An aspartate on one of the target's helices sits in the middle of this site, with both antibody chains reaching toward it. The target is a transcription elongation factor (TFIIS) family protein from Camelineae, and the binder is an antibody Fv. All structures and binding changes here are computed predictions, not measurements.

Target sequence: MAFSDDLPPPPRVNDHVKTRRNRKRRTIKTKQLEELISTATRAAHVARDKGFYIVSPEAIQCVEILRHMRTLPLNARLITKTDGLRVLLFLSKNGNPKIRSESKAVIDHWKSILHTKVH

Starting design: VH: QVQLVQSGAEVKKPGSSVKVSCKASGGTFNGYGVHWVRQAPGQGLEWMGIIGIVDGETYYNQRFKGRVTITADESTSTAYMELSSLRSEDTAVYYCARGGDSYSSVTALAVWGQGTLVTVSS VL: DIVMTQTPLSLSVTPGQPASISCRSSQSLDLTIKYTDLHWYLQKPGQSPQLLIYEVSNRFSGVPDRFSGSGSGTDFTLKISRVEAEDVGVYYCMQVADYPKTFGQGTKLEIK

Here is the predicted structure of the unmutated complex.
Amino acid sequence: MAFSDDLPPPPRVNDHVKTRRNRKRRTIKTKQLEELISTATRAAHVARDKGFYIVSPEAIQCVEILRHMRTLPLNARLITKTDGLRVLLFLSKNGNPKIRSESKAVIDHWKSILHTKVH
Amino acid sequence: QVQLVQSGAEVKKPGSSVKVSCKASGGTFNGYGVHWVRQAPGQGLEWMGIIGIVDGETYYNQRFKGRVTITADESTSTAYMELSSLRSEDTAVYYCARGGDSYSSVTALAVWGQGTLVTVSS
Amino acid sequence: DIVMTQTPLSLSVTPGQPASISCRSSQSLDLTIKYTDLHWYLQKPGQSPQLLIYEVSNRFSGVPDRFSGSGSGTDFTLKISRVEAEDVGVYYCMQVADYPKTFGQGTKLEIK
């Protein structure tokens, strides 16, 4: 199924493909990360309530956002401030099999970031 | 317009099971999830769980601790809720419901069945 | 589980007067500015619940414009600008931000 007119617009993927010289030093803004988390979560909720098509546009959107979140220039402060791990834990337990797998991958990545934080 | 038509009222003894059906009339579940919600007499609403009709995946409210089983038959557009090990506290009206047709309303319970009274008494 | 607390539990209103129902969640329901997973239902006497407002402030089809919803975070409000006799029943808020989905305990609206 293609994108539905009922879906929110996809995230602006191009905003997350930065020039190579800027990638490590720029973190995304809190609002941008919050929007990605909420869009992924809502897409997962919608996919579940629409009868849970594994390949539904909403399920695909959620997976794409989760994969994108693994590549974001984040720090421990943003992860903590957005309460993003709580949301990802929810998805890792309650999503379809692919959403669960991708959520776990994001959790592992973000925990690695939290381990390297400055004390 | 689709209507959700539920099976009739039941009287059950403690320790037994009940299975309530919910059939789409005037349409199908058309890829919607089917929710079950109960309401004890004079009390509020309690969400029990959901089934995705196409893939059969379920989520249950853990309060029921494995006593609830939700199933569906896509070919007949019918969902079922079975509650086992019944107690007097399970006396309630049991509703099925599905989401709305739009992206913004699909997580809300837009279409409700008429309810099925289940009475559990000695 | 997210606990939803409604106040008041009972409300008696003169026809034509406004009514306001509060719903508070034990955790924030906001995931973005745009999406908050809170819905309102009305159960008229002897009937199944019916969807009234979805995602905080959107009126469902056929719902009169005297009904409005607002709020964010943990605090949400349903307002009826001028109560009519057909508005009697029990109002419920419901969150879907986390599982299990949970309802408030209900607010009974009566005409005095």
């Amino acid at each position: 199924m293609a994108f539905s007119d009922d879906l929110p617009p996809p995230p602006r993927v191009n905003d997350h493909v930065k020039t190579r010289r800027n990638r490590k030093r720029r973190t995304i803004k809190t609002k941008q990360l919050e929007e990605l988390i909420s869009t992924a979560t809502r897409a997962a909720h919608v996919a579940r309530d629409k009868g849970f098509y594994i390949v539904s546009p909403e399920a695909i959107q959620c997976v794409e956002i989760l994969r994108h979140m693994r590549t974001l220039p984040l720090n421990a402060r943003l992860i903590t401030k957005t309460d993003g791990l709580r949301v990802l834990l929810f998805l890792s337990k309650n999503g379809n099999p692919k959403i669960r797998s991708e959520s776990k991958a994001v959790i592992d990545h973000w925990k690695s970031i939290l381990h390297t934080k400055v004390h | 317009q689709v209507q959700l038509v539920q099976s009739g009222a039941e009287v059950k003894k403690p320790g037994s099971s009940v299975k309530v059906s919910c059939k789409a009339s005037g349409g199908t579940f058309n890829g919607y999830g089917v929710h079950w919600v109960r309401q004890a007499p004079g009390q509020g609403l309690e969400w029990m769980g959901i089934i995705g009709i196409v893939d059969g995946e379920t989520y249950y409210n853990q309060r029921f601790k494995g006593r609830v089983t939700i199933t569906a038959d896509e070919s007949t557009s019918t969902a079922y809720m079975e509650l086992s090990s019944l107690r007097s506290e399970d006396t309630a009206v049991y509703y099925c419901a599905r989401g709305g047709d739009s992206y913004s309303s699909v997580t809300a319970l837009a279409v409700w069945g008429q309810g099925t009274l289940v009475t559990v008494s000695s | 589980d997210i606990v939803m607390t409604q106040t008041p539990l009972s409300l008696s209103v003169t026809p034509g007067q406004p009514a306001s129902i509060s719903c508070r969640s034990s955790q924030s329901l906001d995931l973005t500015i745009k999406y908050t997973d809170l819905h309102w239902y009305l159960q008229k006497p002897g009937q199944s619940p019916q969807l009234l407002i979805y995602e905080v402030s959107n009126r469902f089809s056929g719902v009169p414009d005297r009904f409005s919803g607002s709020g964010s975070g943990t605090d949400f409000t349903l307002k009826i600008s001028r109560v009519e006799a057909e508005d009697v029943g029990v109002y419920y808020c419901m969150q879907v931000a986390d599982y299990p989905k949970t309802f408030g305990q209900g607010t009974k609206l009566e005409i005095k």

Binder residues are marked HC (heavy chain) or LC (light chain) and numbered sequentially along each chain, not by an antibody scheme. Unmarked residues belong to the target.

That aspartate is Asp49. At the start it forms a salt bridge with LC Lys101, shares a backbone hydrogen bond with HC Gly33, and is surrounded by HC Ile50, HC Val106 and HC Thr107. Further along the helix, Arg42 pairs with LC Glu55 and lies against HC Tyr103 and LC Tyr35. Each round mutates the best design so far, which I'll call the template.

Round 1 is HC Y103V. With this mutation in place, the target is predicted to be engaged less well than by the template. In CDR-H3, the tyrosine rests against Asp6, Leu7, Arg42, Val46 and Glu58, and its backbone hydrogen-bonds to Arg42. The valine cannot be placed reliably. A short, branched side chain may suit this broad patch poorly, but that is an inference. The tyrosine stays.

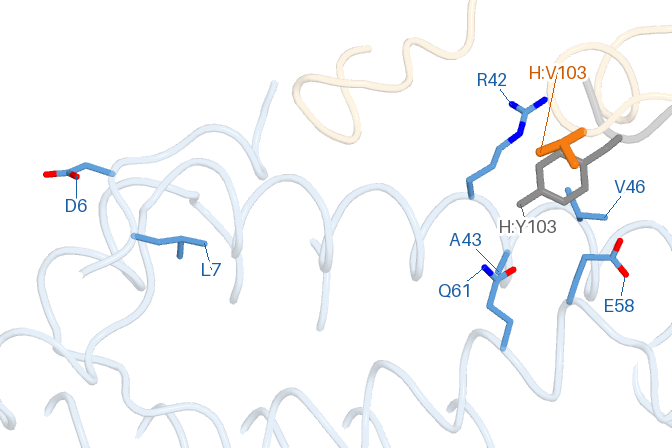
HC Y103V, with the old side chain in gray, the new one in orange, and target residues including Asp6, Leu7, Arg42 and Glu58 in blue. Throughout, dashed lines are the polar contacts of just the one model drawn; the text goes by what most predictions agree on, which may be fewer bonds.

Round 2 is LC A97L, which wins against the template on predicted affinity. The alanine in CDR-L3 only grazes His45, whereas the leucine's backbone hydrogen-bonds to Arg48. Hydrogen bonds also appear from HC Asp55 to the Tyr53 backbone and from LC Tyr35 to Arg42, though LC Lys101 ends up near the similarly charged Arg48. Since the new bond at the mutated position uses the main chain, leucine probably helps by changing how the loop sits. This becomes the template.

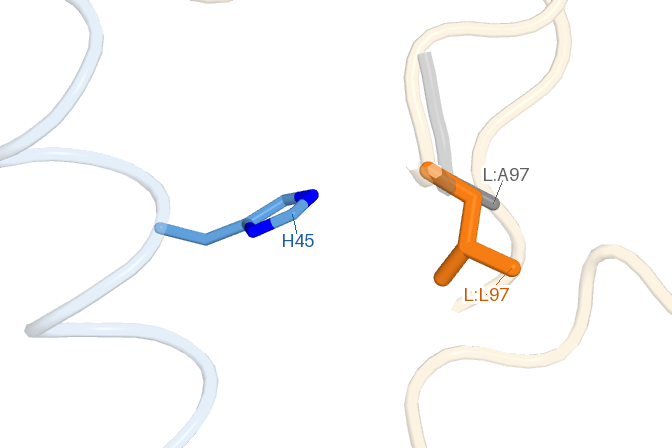
LC A97L beside His45, with the old binder overlaid on the new pose.

Round 3 combines LC Y35D and LC Y99W, and the model's output is severely impaired binding. LC Tyr35 in CDR-L1 lies against Arg42 and hydrogen-bonds to it, while LC Tyr99 in CDR-L3 leans on Arg48 and hydrogen-bonds to Arg48 and Asp49. Neither replacement has a dependable modelled position. Aspartate offers a complementary charge but gives up the ring, and tryptophan adds bulk but lacks the hydroxyl. Either could be responsible, and both are dropped.

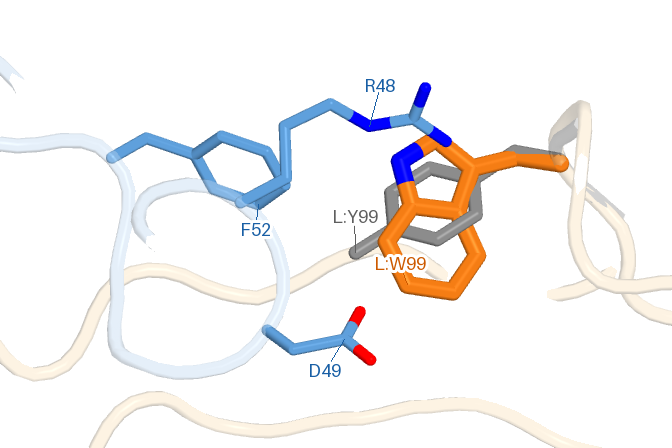
LC Y99W with Arg48, Asp49 and Phe52.

Round 4 pairs HC G31N with HC Y103N, and the variant roughly keeps its predicted affinity. HC position 31, in CDR-H1, only brushes Lys50 either way. HC Asn103 is left skimming Arg42, Val46 and Glu58, where the tyrosine sits snugly, and the LC Tyr35 hydrogen bond to Arg42 goes. The contacts don't explain the tie, which cautions against blaming round 1 on lost bulk alone. The template is unchanged.

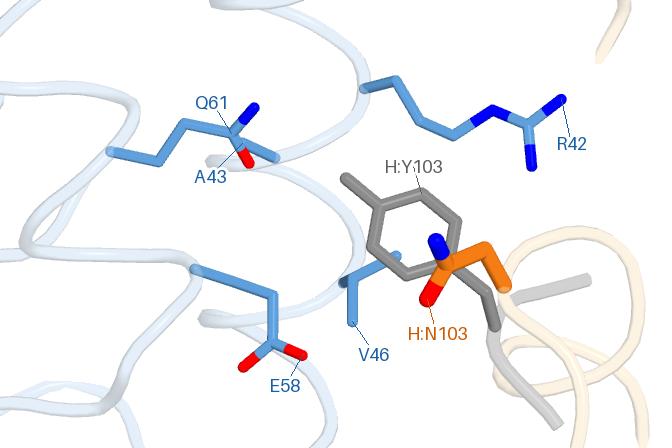
HC Y103N among Arg42, Ala43, Val46, Glu58 and Gln61.

Round 5 brings LC D37Y, and with it the modelled binder engages the target better than the template does. This CDR-L1 aspartate hydrogen-bonds to His45, and the tyrosine packs against that histidine instead. Nearby, the LC Leu31 backbone bonds to Arg86, LC Thr32 meets Val87 and LC Lys34 meets Ser38. LC Leu31 leaves His45 and LC Tyr35 loses its bond to Arg42, but LC Lys101 no longer crowds Arg48. An aromatic ring seems the better partner for the histidine, and the mutation is carried forward.

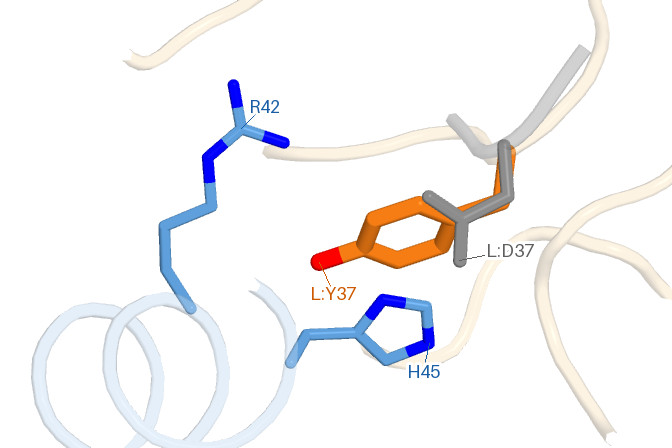
LC D37Y next to Arg42 and His45.

Round 6 is HC V54I, which ties with the template on computed affinity. The valine in CDR-H2 has no consistent partner, while the slightly longer isoleucine reaches Phe52. HC Tyr32 gains a backbone hydrogen bond with Lys50, and LC Leu97 loses contact with Phe90. These changes may simply cancel, and the valine remains.

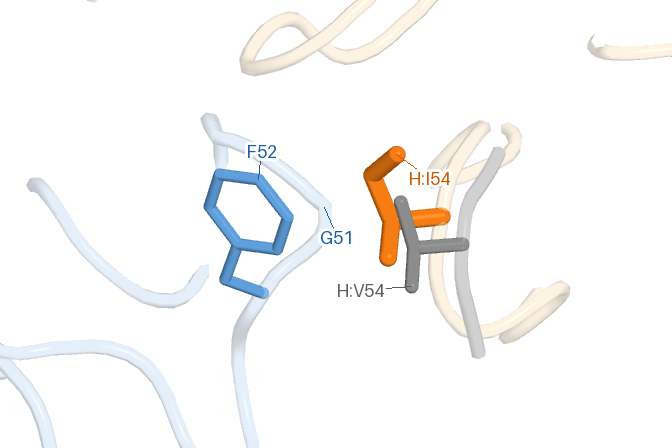
HC V54I near Gly51 and Phe52.

Round 7 combines HC E57D and LC V96S, for which the model reports improved binding. In CDR-H2, a glutamate that hardly reaches Tyr53 becomes an aspartate resting on Phe52. In CDR-L3, serine keeps the valine's backbone hydrogen bond to Arg48 but not the one to His45. New hydrogen bonds link LC Tyr37 to His45, the HC Gly33 backbone to that of Lys50, and the HC Tyr103 backbone to Arg42, while some packing on Ser38 is lost. Smaller side chains may let the loops settle, though this round can't divide the credit. Both enter the template.

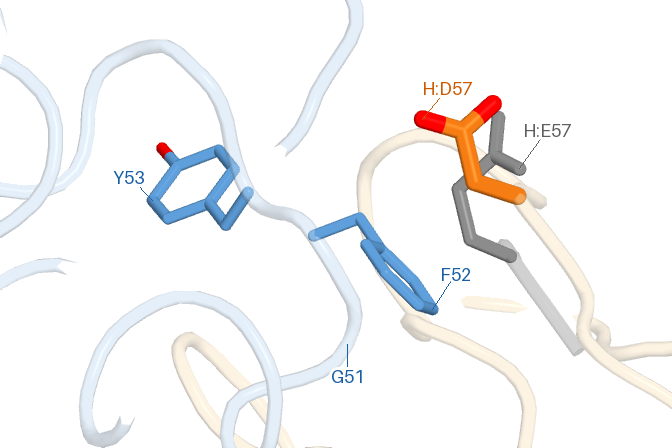
HC E57D with Gly51, Phe52 and Tyr53.

Round 8 is HC D55Y, and the variant is expected to hold about the same affinity. Both residues at this CDR-H2 position lie against Tyr53, but only the aspartate hydrogen-bonds to the Ile54 backbone. Added contacts from LC Ile33 to Glu34 and from LC Lys34 to Ser38 may offset that loss. The mutation isn't kept.

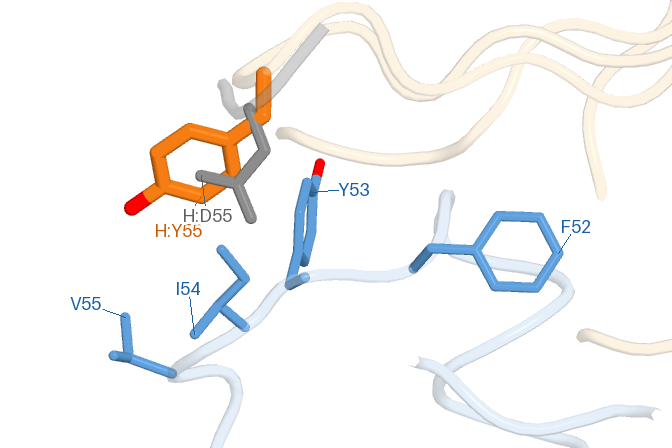
HC D55Y alongside Phe52, Tyr53, Ile54 and Val55.

Round 9 is LC K101R. With arginine here in CDR-L3, predicted engagement is worse than with the template. The salt bridge to Asp49 survives, but the backbone hydrogen bonds from LC Ser96 and LC Leu97 to Arg48, and from HC Gly33 to Lys50, disappear. Gains at Tyr53, Glu34 and Ser38 apparently don't compensate. My reading is that the broader guanidinium group disturbs a closely fitted region despite carrying the same charge. Lysine stays.

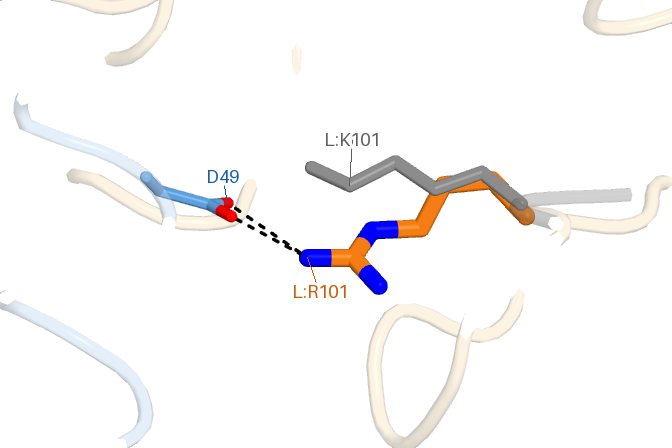
LC K101R facing Asp49.

Round 10 pairs HC Y103W with LC L31W, and the variant loses to the template on predicted affinity. HC Trp103 spreads onto Asp6, Leu7 and Pro8 but gives up the tyrosine's contact with Glu58 and its hydrogen bond to the Ala43 backbone. LC Trp31 adds His45 and Val87 to the leucine's contacts with Thr41 and Phe90. Meanwhile LC Thr32 comes off Thr41 and Val87, and LC Leu97 loses its backbone bond to His45. The large rings may gain surface at their neighbours' expense, though neither can be singled out. Both are discarded.

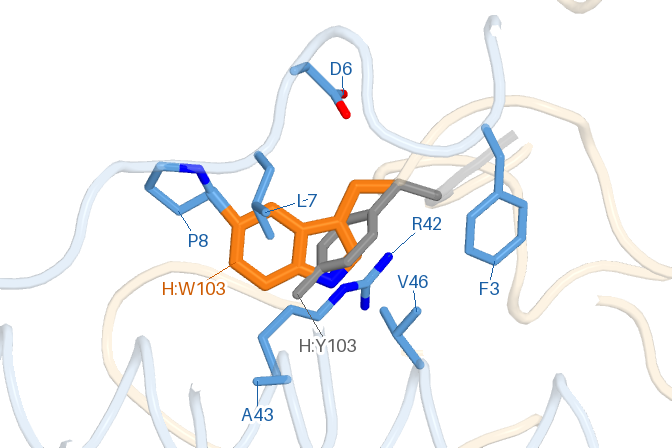
HC Y103W with target residues including Asp6, Leu7, Pro8, Arg42 and Val46.

Round 11 is LC D98Q, and the computed result is better binding. The CDR-L3 aspartate only skirts Arg48, Phe90 and Asn94, whereas glutamine settles against Phe90. A longer, neutral side chain plausibly suits that aromatic surface better than a carboxylate does. HC Tyr103 also shifts, trading its interactions with Arg42 and Ala43 for contact with Phe3 and Leu7 and a hydrogen bond to Glu58. The glutamine joins the template.

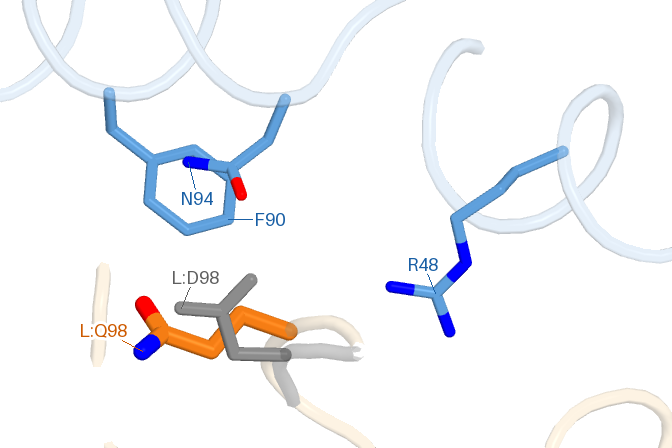
LC D98Q with Arg48, Phe90 and Asn94.

Round 12 is LC S96E, and this variant is predicted to lose affinity. The backbone hydrogen bond to Arg48 persists, but the new carboxylate sits close to Asp49, so charge repulsion is the likely cause. HC Tyr103 also swings back toward Arg42, giving up Phe3, Leu7 and its bond to Glu58. The template keeps serine.

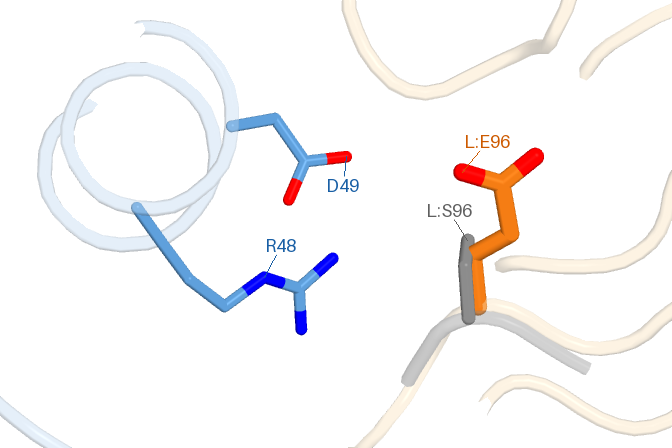
LC S96E beside Arg48 and Asp49.

Round 13 is HC D57E. With glutamate restored, the target is engaged about as well as by the template in the model. The aspartate at this stage only grazes Tyr53 and Ile54, and the longer glutamate rests on Tyr53 without evident benefit. That hints that LC V96S matters more in round 7, although the background has since changed. The aspartate stays.

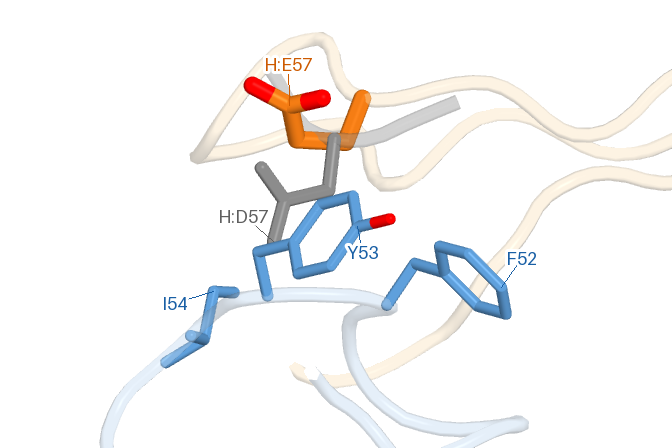
HC D57E near Phe52, Tyr53 and Ile54.

Round 14 is HC I50F, which draws level with the template on predicted affinity. Either side chain at this CDR-H2 position lies against Asp49. HC Val106 gains contact with Asp49 as HC Tyr103 loses Leu7. There seems to be room for a ring but no reward for it, so isoleucine remains.

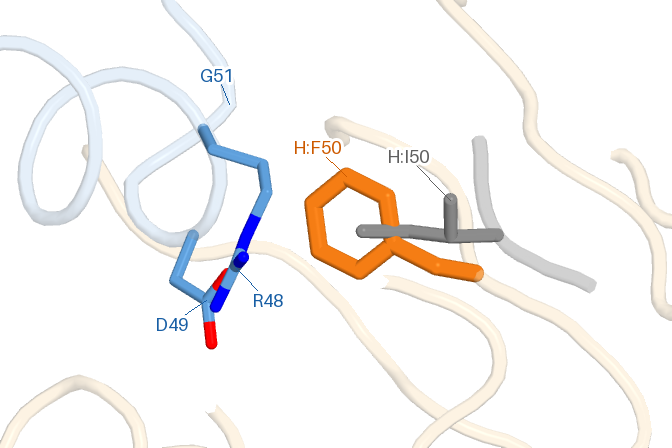
HC I50F with Arg48, Asp49 and Gly51.

Round 15 combines HC Y32N and HC G33S in CDR-H1, and the model returns essentially unaltered binding. The tyrosine's contact with Phe3 is lost, and the asparagine only brushes Asp49 and Lys50. Serine keeps the glycine's main-chain hydrogen bond with Asp49, and its hydroxyl also bonds to that residue's backbone. A polar gain may be balancing a packing loss. Neither mutation is adopted.

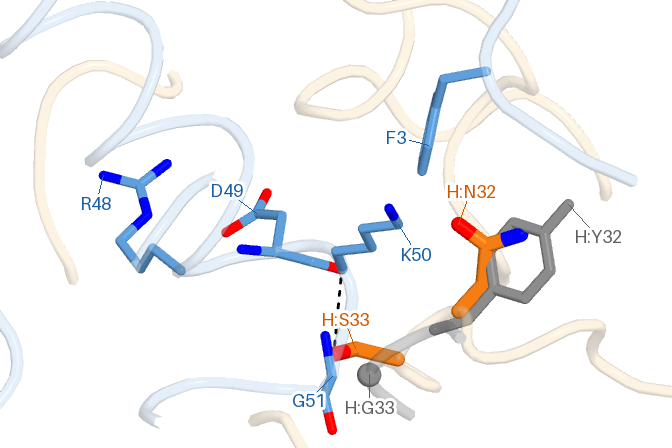
HC Y32N and HC G33S with Phe3, Arg48, Asp49, Lys50 and Gly51.

The best design overall is the template from round 11, carrying HC E57D and LC D37Y, V96S, A97L and D98Q. It is predicted to bind far better than the start, and its interface is modelled with confidence.

Its sequence: VH: QVQLVQSGAEVKKPGSSVKVSCKASGGTFNGYGVHWVRQAPGQGLEWMGIIGIVDGDTYYNQRFKGRVTITADESTSTAYMELSSLRSEDTAVYYCARGGDSYSSVTALAVWGQGTLVTVSS VL: DIVMTQTPLSLSVTPGQPASISCRSSQSLDLTIKYTYLHWYLQKPGQSPQLLIYEVSNRFSGVPDRFSGSGSGTDFTLKISRVEAEDVGVYYCMQSLQYPKTFGQGTKLEIK

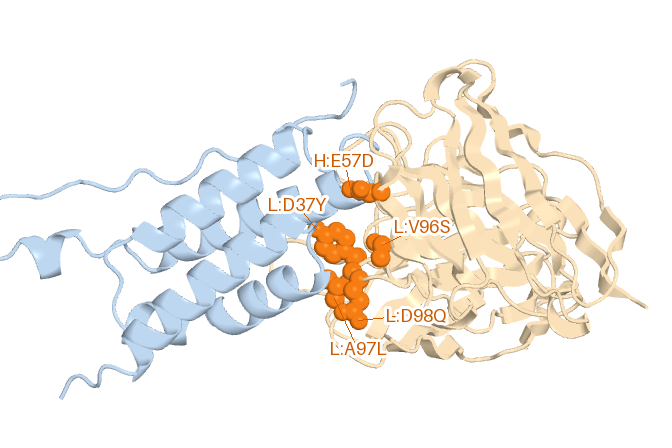
The whole final complex, with the target in pale blue, the binder in pale orange, and side chains that differ from the start as orange spheres.

For this target, the predictions favor a binder centred on the helix from Arg42 to Asp49. Asp49 is best served by lysine at LC 101, a backbone hydrogen bond from HC 33 and a hydrophobic neighbour at HC 50. Arg48 takes hydrogen bonds from the CDR-L3 backbone, where a small neutral residue at LC 96 and leucine at LC 97 do well, and from tyrosine at LC 99. His45 prefers tyrosine at LC 37, and Arg42 is met by tyrosine at LC 35 and glutamate at LC 55. Next door, Phe90 is covered by leucines at LC 31 and LC 97 and glutamine at LC 98. Nothing tried beats tyrosine at HC 103, although a variant with asparagine ties.

The predictions argue against a negative charge at LC 96, arginine at LC 101 and valine at HC 103. They also disfavor LC Y35D together with LC Y99W, and paired tryptophans at HC 103 and LC 31. The single changes tried in CDR-H2 make little difference, so the modelled advantage lies mostly in fitting the light chain to His45, Arg48 and Phe90 without crowding Asp49.